Scientist: The target is heat shock protein family B member 2, and the chosen site sets a mixed chemical problem. Nonpolar residues such as V38, V40, A84 and L86 lie on strands, next to P35 and W80, while D36 is acidic and R56 and R83 are basic. One binder has to satisfy all of that. What are the answers here based on?

Colleague: Each verdict on binding comes from a predicted interface score, and the structures are modelled too; nothing has been measured.

Scientist: The binder is an antibody Fv, heavy plus light, numbered sequentially along each chain. These are the sequences.

Target: PSALRPPSWRDRGASELRLSEGKFQAFLDVSHFTPDEVTVRTVDNLLEVSARHPQRLDRHGFVSREFCRTYVLPADVDPWRVRAALSHDGILNLEAPR

Starting heavy and light chains: VH: EVQLVESGGGLVQPGGSLRLSCAASGFTFSGNTTHWVRQAPGKGLEWVAGIYPKYGSTYYADSVKGRFTISADTSKNTAYLQMNSLRAEDTAVYYCARSSSYSVSYLAYWGQGTLVTVSS VL: DIQMTQSPSSLSASVGDRVTITCRASQFNPLSPPAWYQQKPGKAPKLLIYGADNLQSGVPSRFSGSGSGTDFTLTISSLQPEDFATYYCQQAWEGIVTFGQGTKVEIK

Scientist: The starting design is the current lead. Trial 1 combines three heavy mutations: G31->D in CDR-H1, and Y52->F and Y59->R in CDR-H2. How does it fare?

Colleague: It scores below the current lead, which stays. In the lead, Y52 packs against target P35, Y59 hydrogen-bonds to D36, and G31 just reaches H88. The variant's own contacts can't be placed reliably. Charge alone would favor R59 beside D36, so the contacts don't explain the loss.

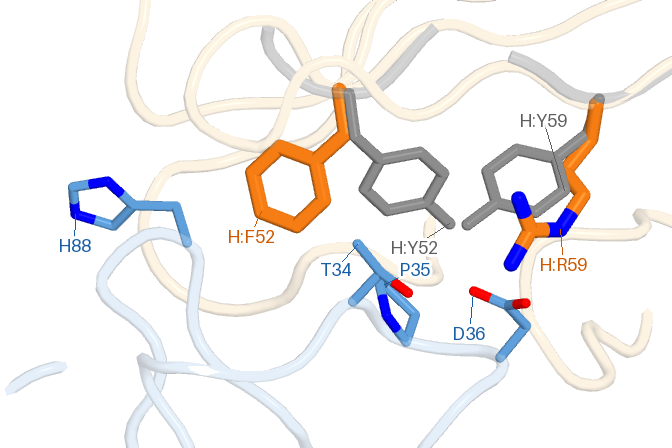
Heavy Y52->F and Y59->R laid onto the earlier design's pose near target T34, P35, D36 and H88, with old side chains gray, new ones orange and target residues blue. Each close-up shows one of several predicted models, with close polar atoms joined by dashes; some don't hold up in repeat predictions, and the text doesn't count them.

Scientist: Trial 2 pairs heavy S103->R in CDR-H3 with light N54->H in CDR-L2. Does that help?

Colleague: No, predicted binding is greatly reduced, and the lead is kept. S103 sits lightly by target A85, L86 and S87, and light N54 lightly by R83. Neither new side chain gets a trustworthy position. Arginine is far bulkier than serine, so crowding near A85 and L86 is a possible reason, though N54->H could share the blame.

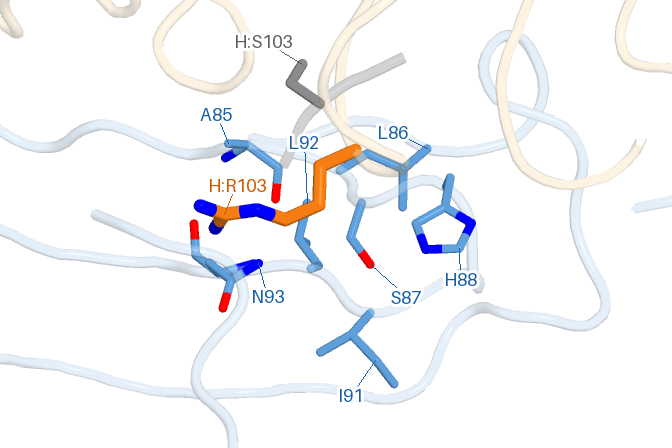
Heavy S103->R laid onto the earlier design's pose, with target A85, L86, S87, H88, I91, L92 and N93.

Scientist: Trial 3 stays in CDR-H2, with heavy Y52->F and Y55->W together.

Colleague: That pair is predicted to be very harmful, so the lead doesn't change. Y55 packs on target H32, T34 and R56, and its side chain hydrogen-bonds to the backbone of S31; Y52 rests on P35. The replacements have no dependable pose. Both mutations remove a tyrosine hydroxyl, which may cost the bond to S31, but the two effects can't be separated.

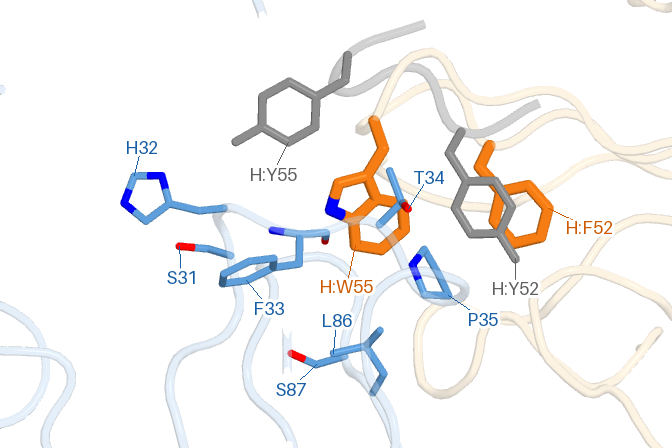
Heavy Y55->W and Y52->F, with target S31, H32, F33, T34, P35, L86 and S87.

Scientist: Trial 4 has one mutation in each chain: heavy V104->Y in CDR-H3 and light P30->I in CDR-L1.

Colleague: A predicted loss, and the same lead goes forward. V104 packs on target P35, L86 and H88 and pairs backbone to backbone with L86. Light P30 covers V40 and V82 and makes a backbone pair with A84. What replaces these contacts is unclear from the model. Tyrosine is much larger than valine, so it may not fit where V104 does.

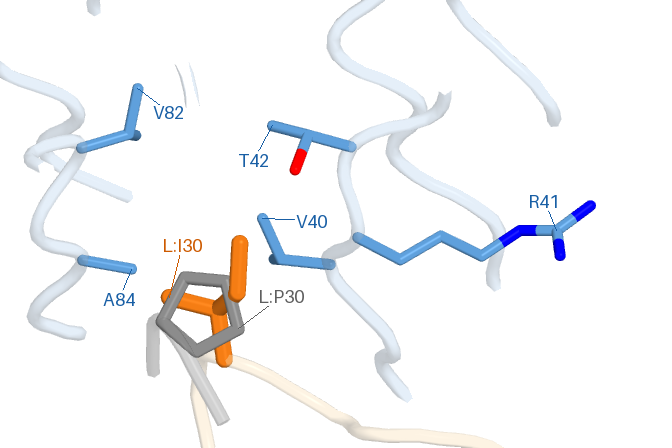
Light P30->I, with target V40, R41, T42, V82 and A84.

Scientist: For trial 5, heavy Y102->P in CDR-H3 comes with light N54->T in CDR-L2.

Colleague: The design scores far below the lead, and neither mutation is kept. Heavy Y102 lays its side chain on target A85, while light N54 only skims R83. The modelled variant is too uncertain to show new contacts. Proline lacks tyrosine's aromatic ring, so lost cover over A85 is a plausible cause.

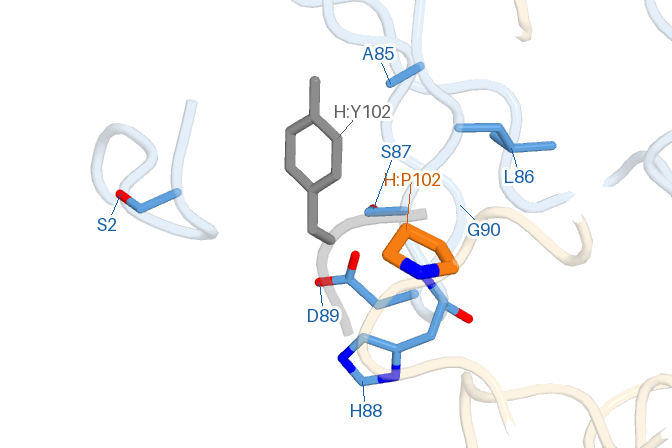
Heavy Y102->P laid onto the earlier design's pose, with target S2, A85, L86, S87, H88, D89 and G90.

Scientist: Trial 6 takes three: heavy Y52->T, heavy S103->T and light N29->H.

Colleague: Predicted binding is much reduced, leaving the lead in place. Y52 is the main contact of the three, packing on target P35. S103 touches A85, L86 and S87 weakly, and light N29 is at the margin of V40. No new contact can be assigned with confidence. Threonine offers less surface to P35 than tyrosine, which may be part of the loss.

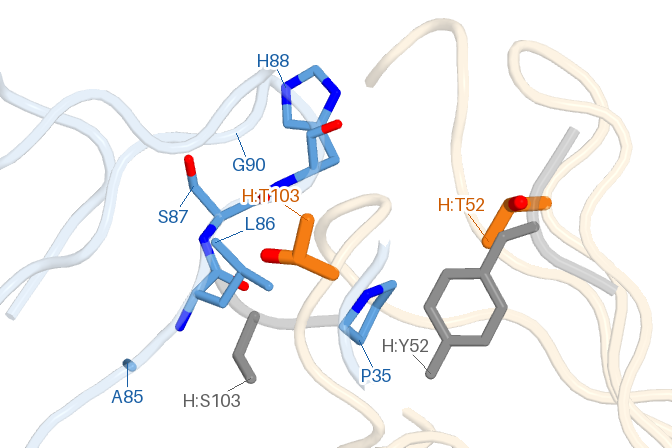
Heavy Y52->T and S103->T laid onto the earlier design's pose, with target P35, A85, L86, S87, H88 and G90.

Scientist: In trial 7, heavy G31->D returns, this time with light P30->L.

Colleague: It is predicted to impair binding badly, and the lead survives. P30 holds target V40 and V82 and pairs through its backbone with A84; heavy G31 has only a faint contact with H88. The variant's arrangement is unresolved. Leucine is nonpolar, as proline is, so polarity doesn't account for the result, and the contacts don't supply another reason.

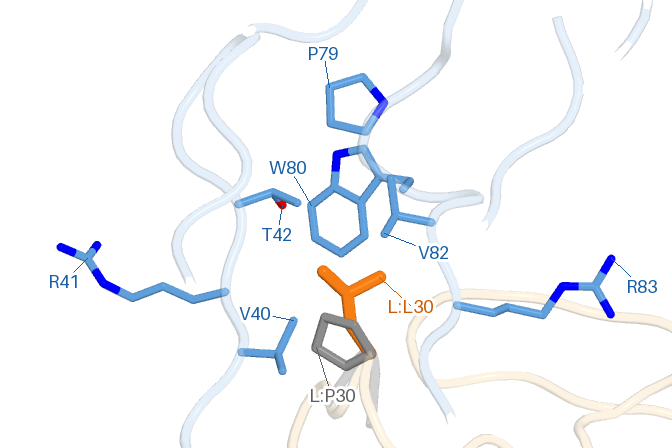
Light P30->L laid onto the earlier design's pose, with target V40, R41, T42, P79, W80, V82 and R83.

Scientist: Trial 8 joins heavy S101->N in CDR-H3 to light Y50->M in the framework.

Colleague: A large predicted loss; the lead remains. S101 packs on target H88 and pairs with it backbone to backbone, whereas light Y50 has no lasting contact with the target. The model can't settle where N101 goes. Asparagine is larger than serine and might disturb that close approach to H88, but Y50->M isn't ruled out as a cause.

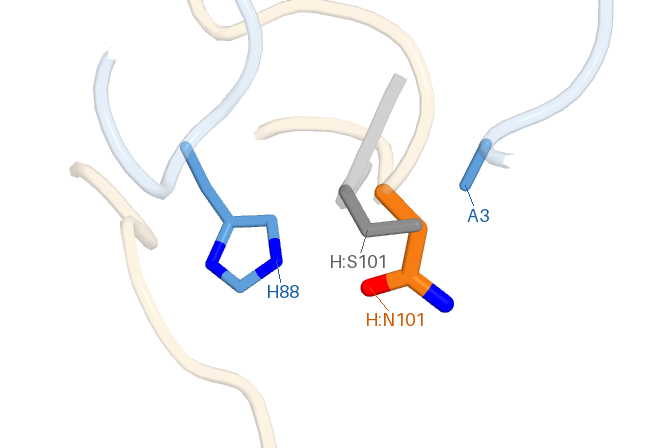
Heavy S101->N laid onto the earlier design's pose, with target A3 and H88.

Scientist: Trial 9 makes heavy S103->D and light L31->V, the second in CDR-L1.

Colleague: This one falls far below the lead in predicted score, so both mutations are dropped. Light L31 packs on target A84 and A85, and heavy S103 sits loosely by A85, L86 and S87. The new contacts are not defined. Valine is smaller than leucine and may cover less of the nonpolar surface, though D103 arrives at the same time.

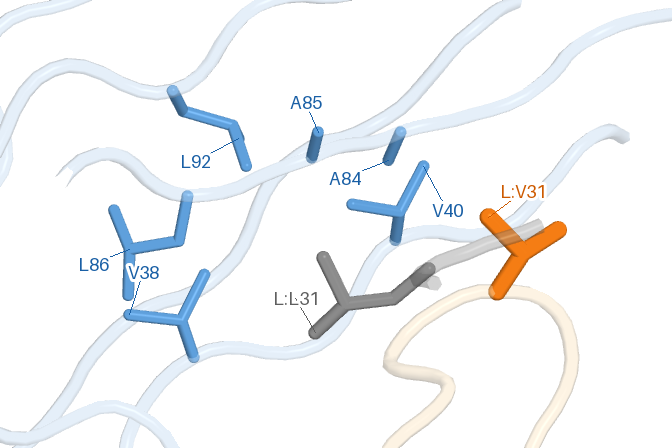
Light L31->V, with target V38, V40, A84, A85, L86 and L92.

Scientist: Trial 10 is all light chain: A52->L in CDR-L2 and E94->R in CDR-L3.

Colleague: Predicted binding is improved, and this design becomes the current lead. L52 now packs on target R83, which A52 hardly met. E94 packed on D36; R94 does too, and its side chain also hydrogen-bonds to the D36 backbone. Light L31 gains V38 and V40 but leaves A85, and light S32 loses its backbone pair with A84. Swapping a like charge for an opposite one beside D36 probably helps, though A52->L isn't tested apart from it.

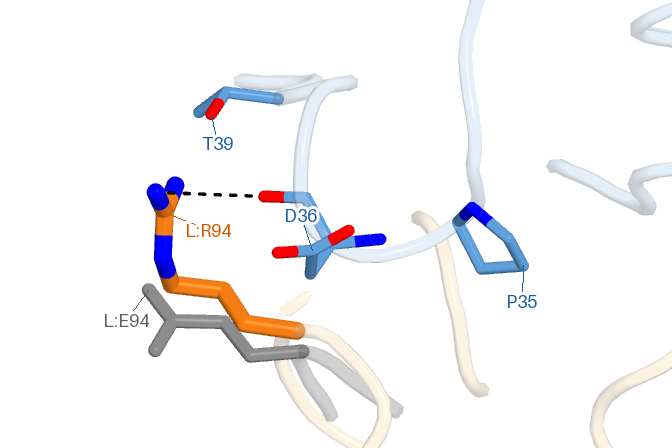
Light E94->R, with target P35, D36 and T39.

Scientist: So L52 and R94 are carried forward. Trial 11 adds heavy N32->L in CDR-H1 and light G95->Q in CDR-L3.

Colleague: The result scores above the lead and replaces it. Heavy L32 packs on target H88, where N32 had a slight contact, and light Q95 packs on P35, where G95 only approached D36. Heavy S30 also gains a hydrogen bond from its backbone to H88. In exchange, heavy S57 lets go of T34 and light L31 of V38. Glutamine has a side chain to offer where glycine has none, a likely benefit, but the two mutations share the credit.

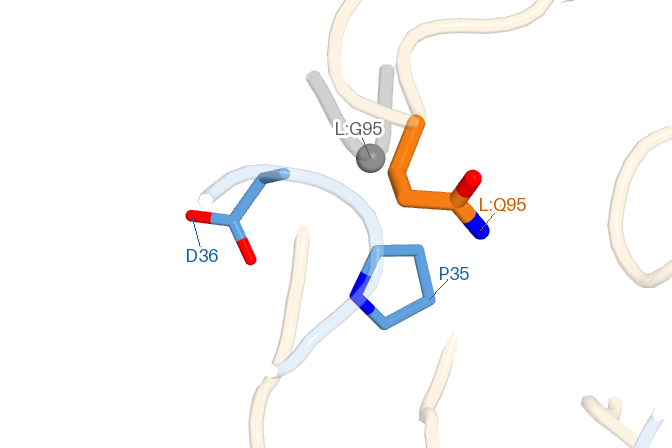
Light G95->Q, with target P35 and D36.

Scientist: On that new lead, trial 12 tries heavy Y59->T and light L31->I.

Colleague: The pair is predicted to be harmful, so the lead is unchanged. Y59 packs on target D36 and hydrogen-bonds to it; T59 scarcely reaches it. Light I31 keeps V40 and A84 and even adds L92. The weakened contact with D36 is therefore the likelier cost, though the trial doesn't prove it.

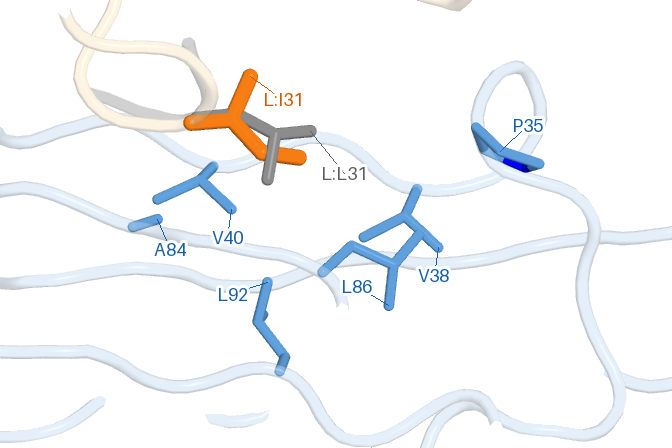
Light L31->I, with target P35, V38, V40, A84, L86 and L92.

Scientist: Trial 13 changes three positions in CDR-L1: light F28->Y, L31->Y and P33->D.

Colleague: A severe predicted loss, and none of the three is kept. F28 packs on target W80, L31 on V40 and A84, and P33 on R83. Where the new side chains settle can't be read from the model. D33 should attract R83, so charge there doesn't explain the result. Tyrosine is bulkier and more polar than leucine, perhaps a poor match for V40 and A84.

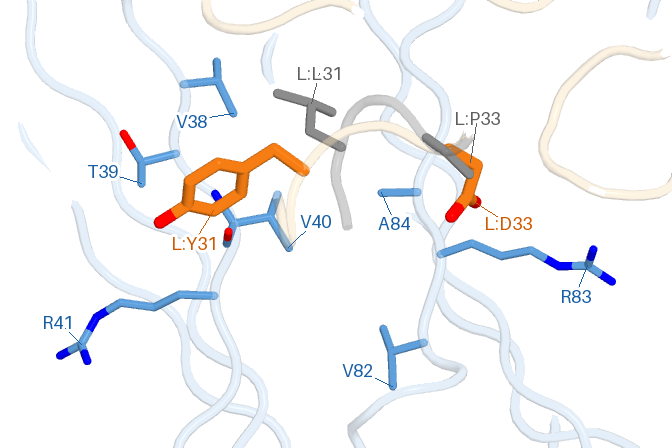
Light L31->Y and P33->D laid onto the earlier design's pose, with target V38, T39, V40, R41, V82, R83 and A84.

Scientist: Trial 14 puts heavy S103->I with light P30->F.

Colleague: It scores below the lead, which holds, although this time the new contacts are visible. Light F30 packs on target V40, R41, T42, W80 and V82, and its backbone pairs with V40 instead of A84. Light Q27 hydrogen-bonds to R41, and light N29 packs on T39. But the whole pose shifts: heavy S30 and L32 lose H88, heavy Y52 moves from P35 to D36, and I103 has no steady contact. The light-chain gains may simply not repay the heavy-chain losses.

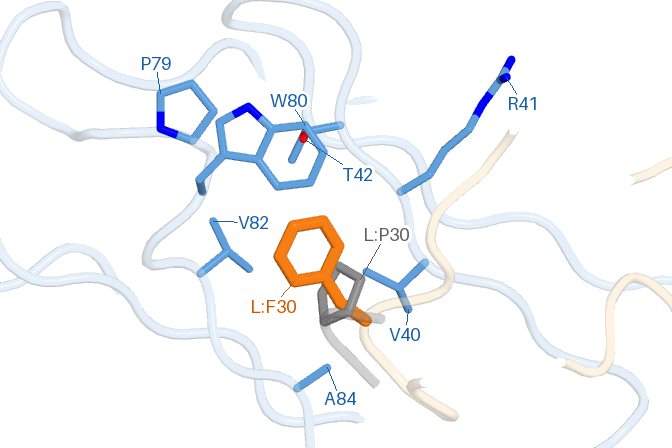
Light P30->F, with target V40, R41, T42, P79, W80, V82 and A84.

Scientist: Trial 15 is heavy Y102->R with light D53->L in CDR-L2.

Colleague: Predicted binding drops sharply, and the lead stands. Heavy Y102 packs on target A85, and light D53 forms a salt bridge with R83. The variant has no reliable contacts to compare. Leucine has no charge to hold that salt bridge, so its loss probably contributes, alongside whatever Y102->R does.

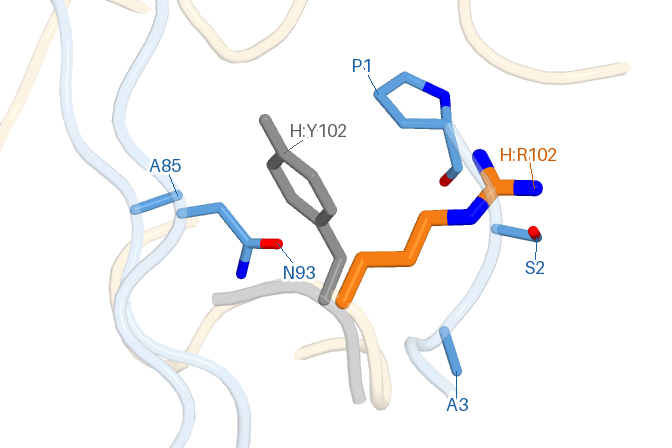
Heavy Y102->R, with target P1, S2, A3, A85 and N93.

Scientist: Trial 16 sets heavy Y52->P, heavy Y102->D and light P30->N together.

Colleague: That trio is predicted to be strongly harmful, and the lead is retained. Y52 now packs on target T34 and P35, Y102 on A85, and light P30 on V40 and V82, with its backbone pair to A84. The model gives no firm replacement for any of these. Two aromatic side chains disappear at once, a reasonable suspect, but P30->N can't be excluded.

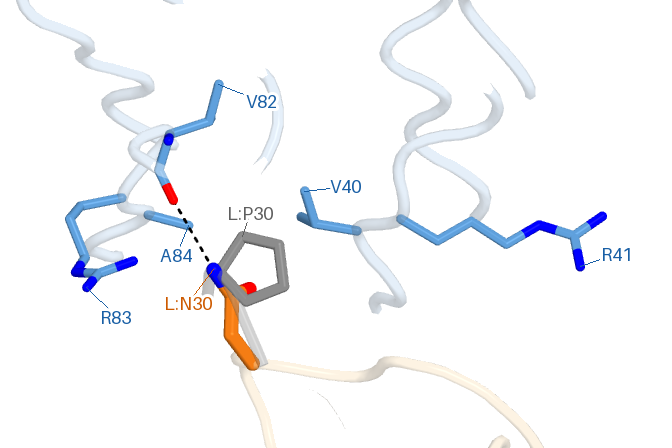
Light P30->N, with target V40, R41, V82, R83 and A84.

Scientist: Trial 17 brings light P30->F back, with heavy F29->S and light R94->Y.

Colleague: The score is far below the lead's, so all three are discarded. Heavy F29 packs on target H88, light R94 on D36, and light P30 on V40 and V82. Their successors can't be positioned with any certainty. Serine lacks the aromatic ring that F29 sets against H88, which may matter, but the trial doesn't single it out.

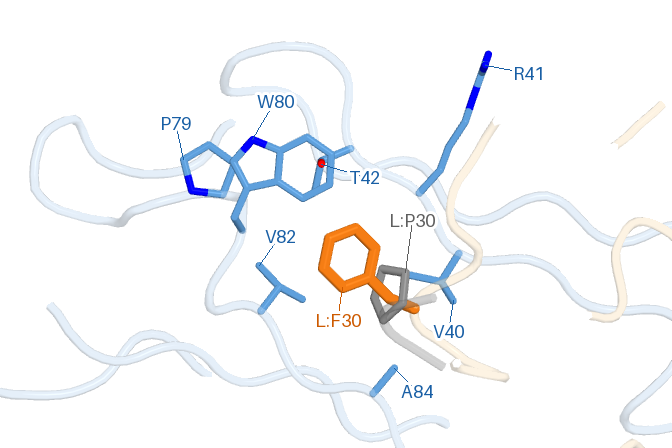
Light P30->F, with target V40, R41, T42, P79, W80, V82 and A84.

Scientist: Trial 18 makes heavy T33->I in CDR-H1, heavy S105->T in CDR-H3 and light F28->W in CDR-L1.

Colleague: A predicted gain, so this design takes over as the lead. W28 packs on target T42 as well as W80. Heavy I33 comes only loosely near P35, and T105, like S105, has no steady contact. Light L31 picks up V38 and T39, and light Q95 adds D36. Heavy L32 gives up H88, light P30 gives up V82, and light G69 loses its backbone pair with W80. Tryptophan's larger aromatic surface is the likeliest benefit, with the heavy mutations not excluded.

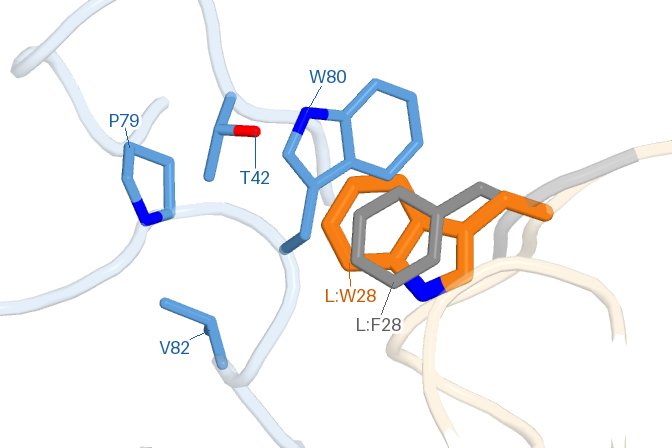
Light F28->W, with target T42, P79, W80 and V82.

Scientist: Which design is the overall best?

Colleague: The one from trial 18. It carries heavy N32->L, T33->I and S105->T, and light F28->W, A52->L, E94->R and G95->Q. It scores far above the start, with moderate confidence in its modelled interface.

Final heavy and light chains: VH: EVQLVESGGGLVQPGGSLRLSCAASGFTFSGLITHWVRQAPGKGLEWVAGIYPKYGSTYYADSVKGRFTISADTSKNTAYLQMNSLRAEDTAVYYCARSSSYSVTYLAYWGQGTLVTVSS VL: DIQMTQSPSSLSASVGDRVTITCRASQWNPLSPPAWYQQKPGKAPKLLIYGLDNLQSGVPSRFSGSGSGTDFTLTISSLQPEDFATYYCQQAWRQIVTFGQGTKVEIK

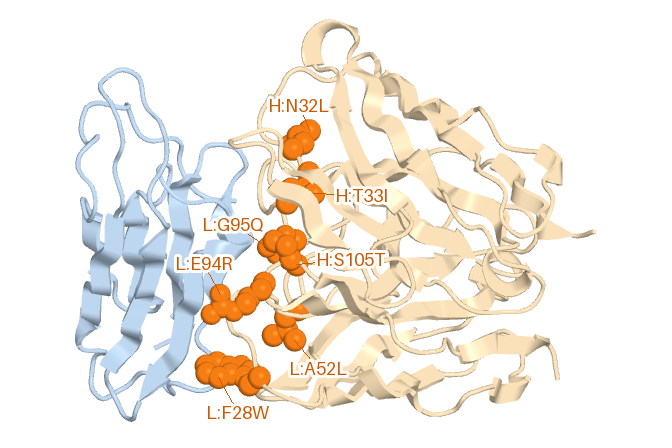
The whole final complex, with the target pale blue, the binder pale orange and the side chains that differ from the start as orange spheres.

Scientist: What does this target want from a binder?

Colleague: On the heavy chain, the predictions favor tyrosine at 52 against T34 and P35, at 55 against T34 and R56, at 59 against D36, and at 102 against A85. Every trial that replaces one of them loses. Near H88 and L86, they favor keeping F29, S101 and V104, the last two also pairing through their backbones. Position 103 looks best left as small serine: arginine, threonine, aspartate and isoleucine all appear in losing trials.

Scientist: And the light chain?

Colleague: A large aromatic at 28 suits W80; tryptophan is in a winning trial, tyrosine in a losing one. Proline at 30 and leucine at 31 serve the nonpolar strand residues around V40 and A84, and no substitute tried at either does better. The charges want opposites: D53 facing R83, and R94 facing D36. Q95 adds reach to P35 and D36.

Scientist: What should be avoided?

Colleague: Trading away those tyrosines, enlarging heavy 103, or removing the acid at light 53. Opposite charge isn't a guarantee either, since heavy R59 and light D33 both sit in losing trials. Every trial mixes mutations, so these are leanings of the predictions, not proof about any single residue.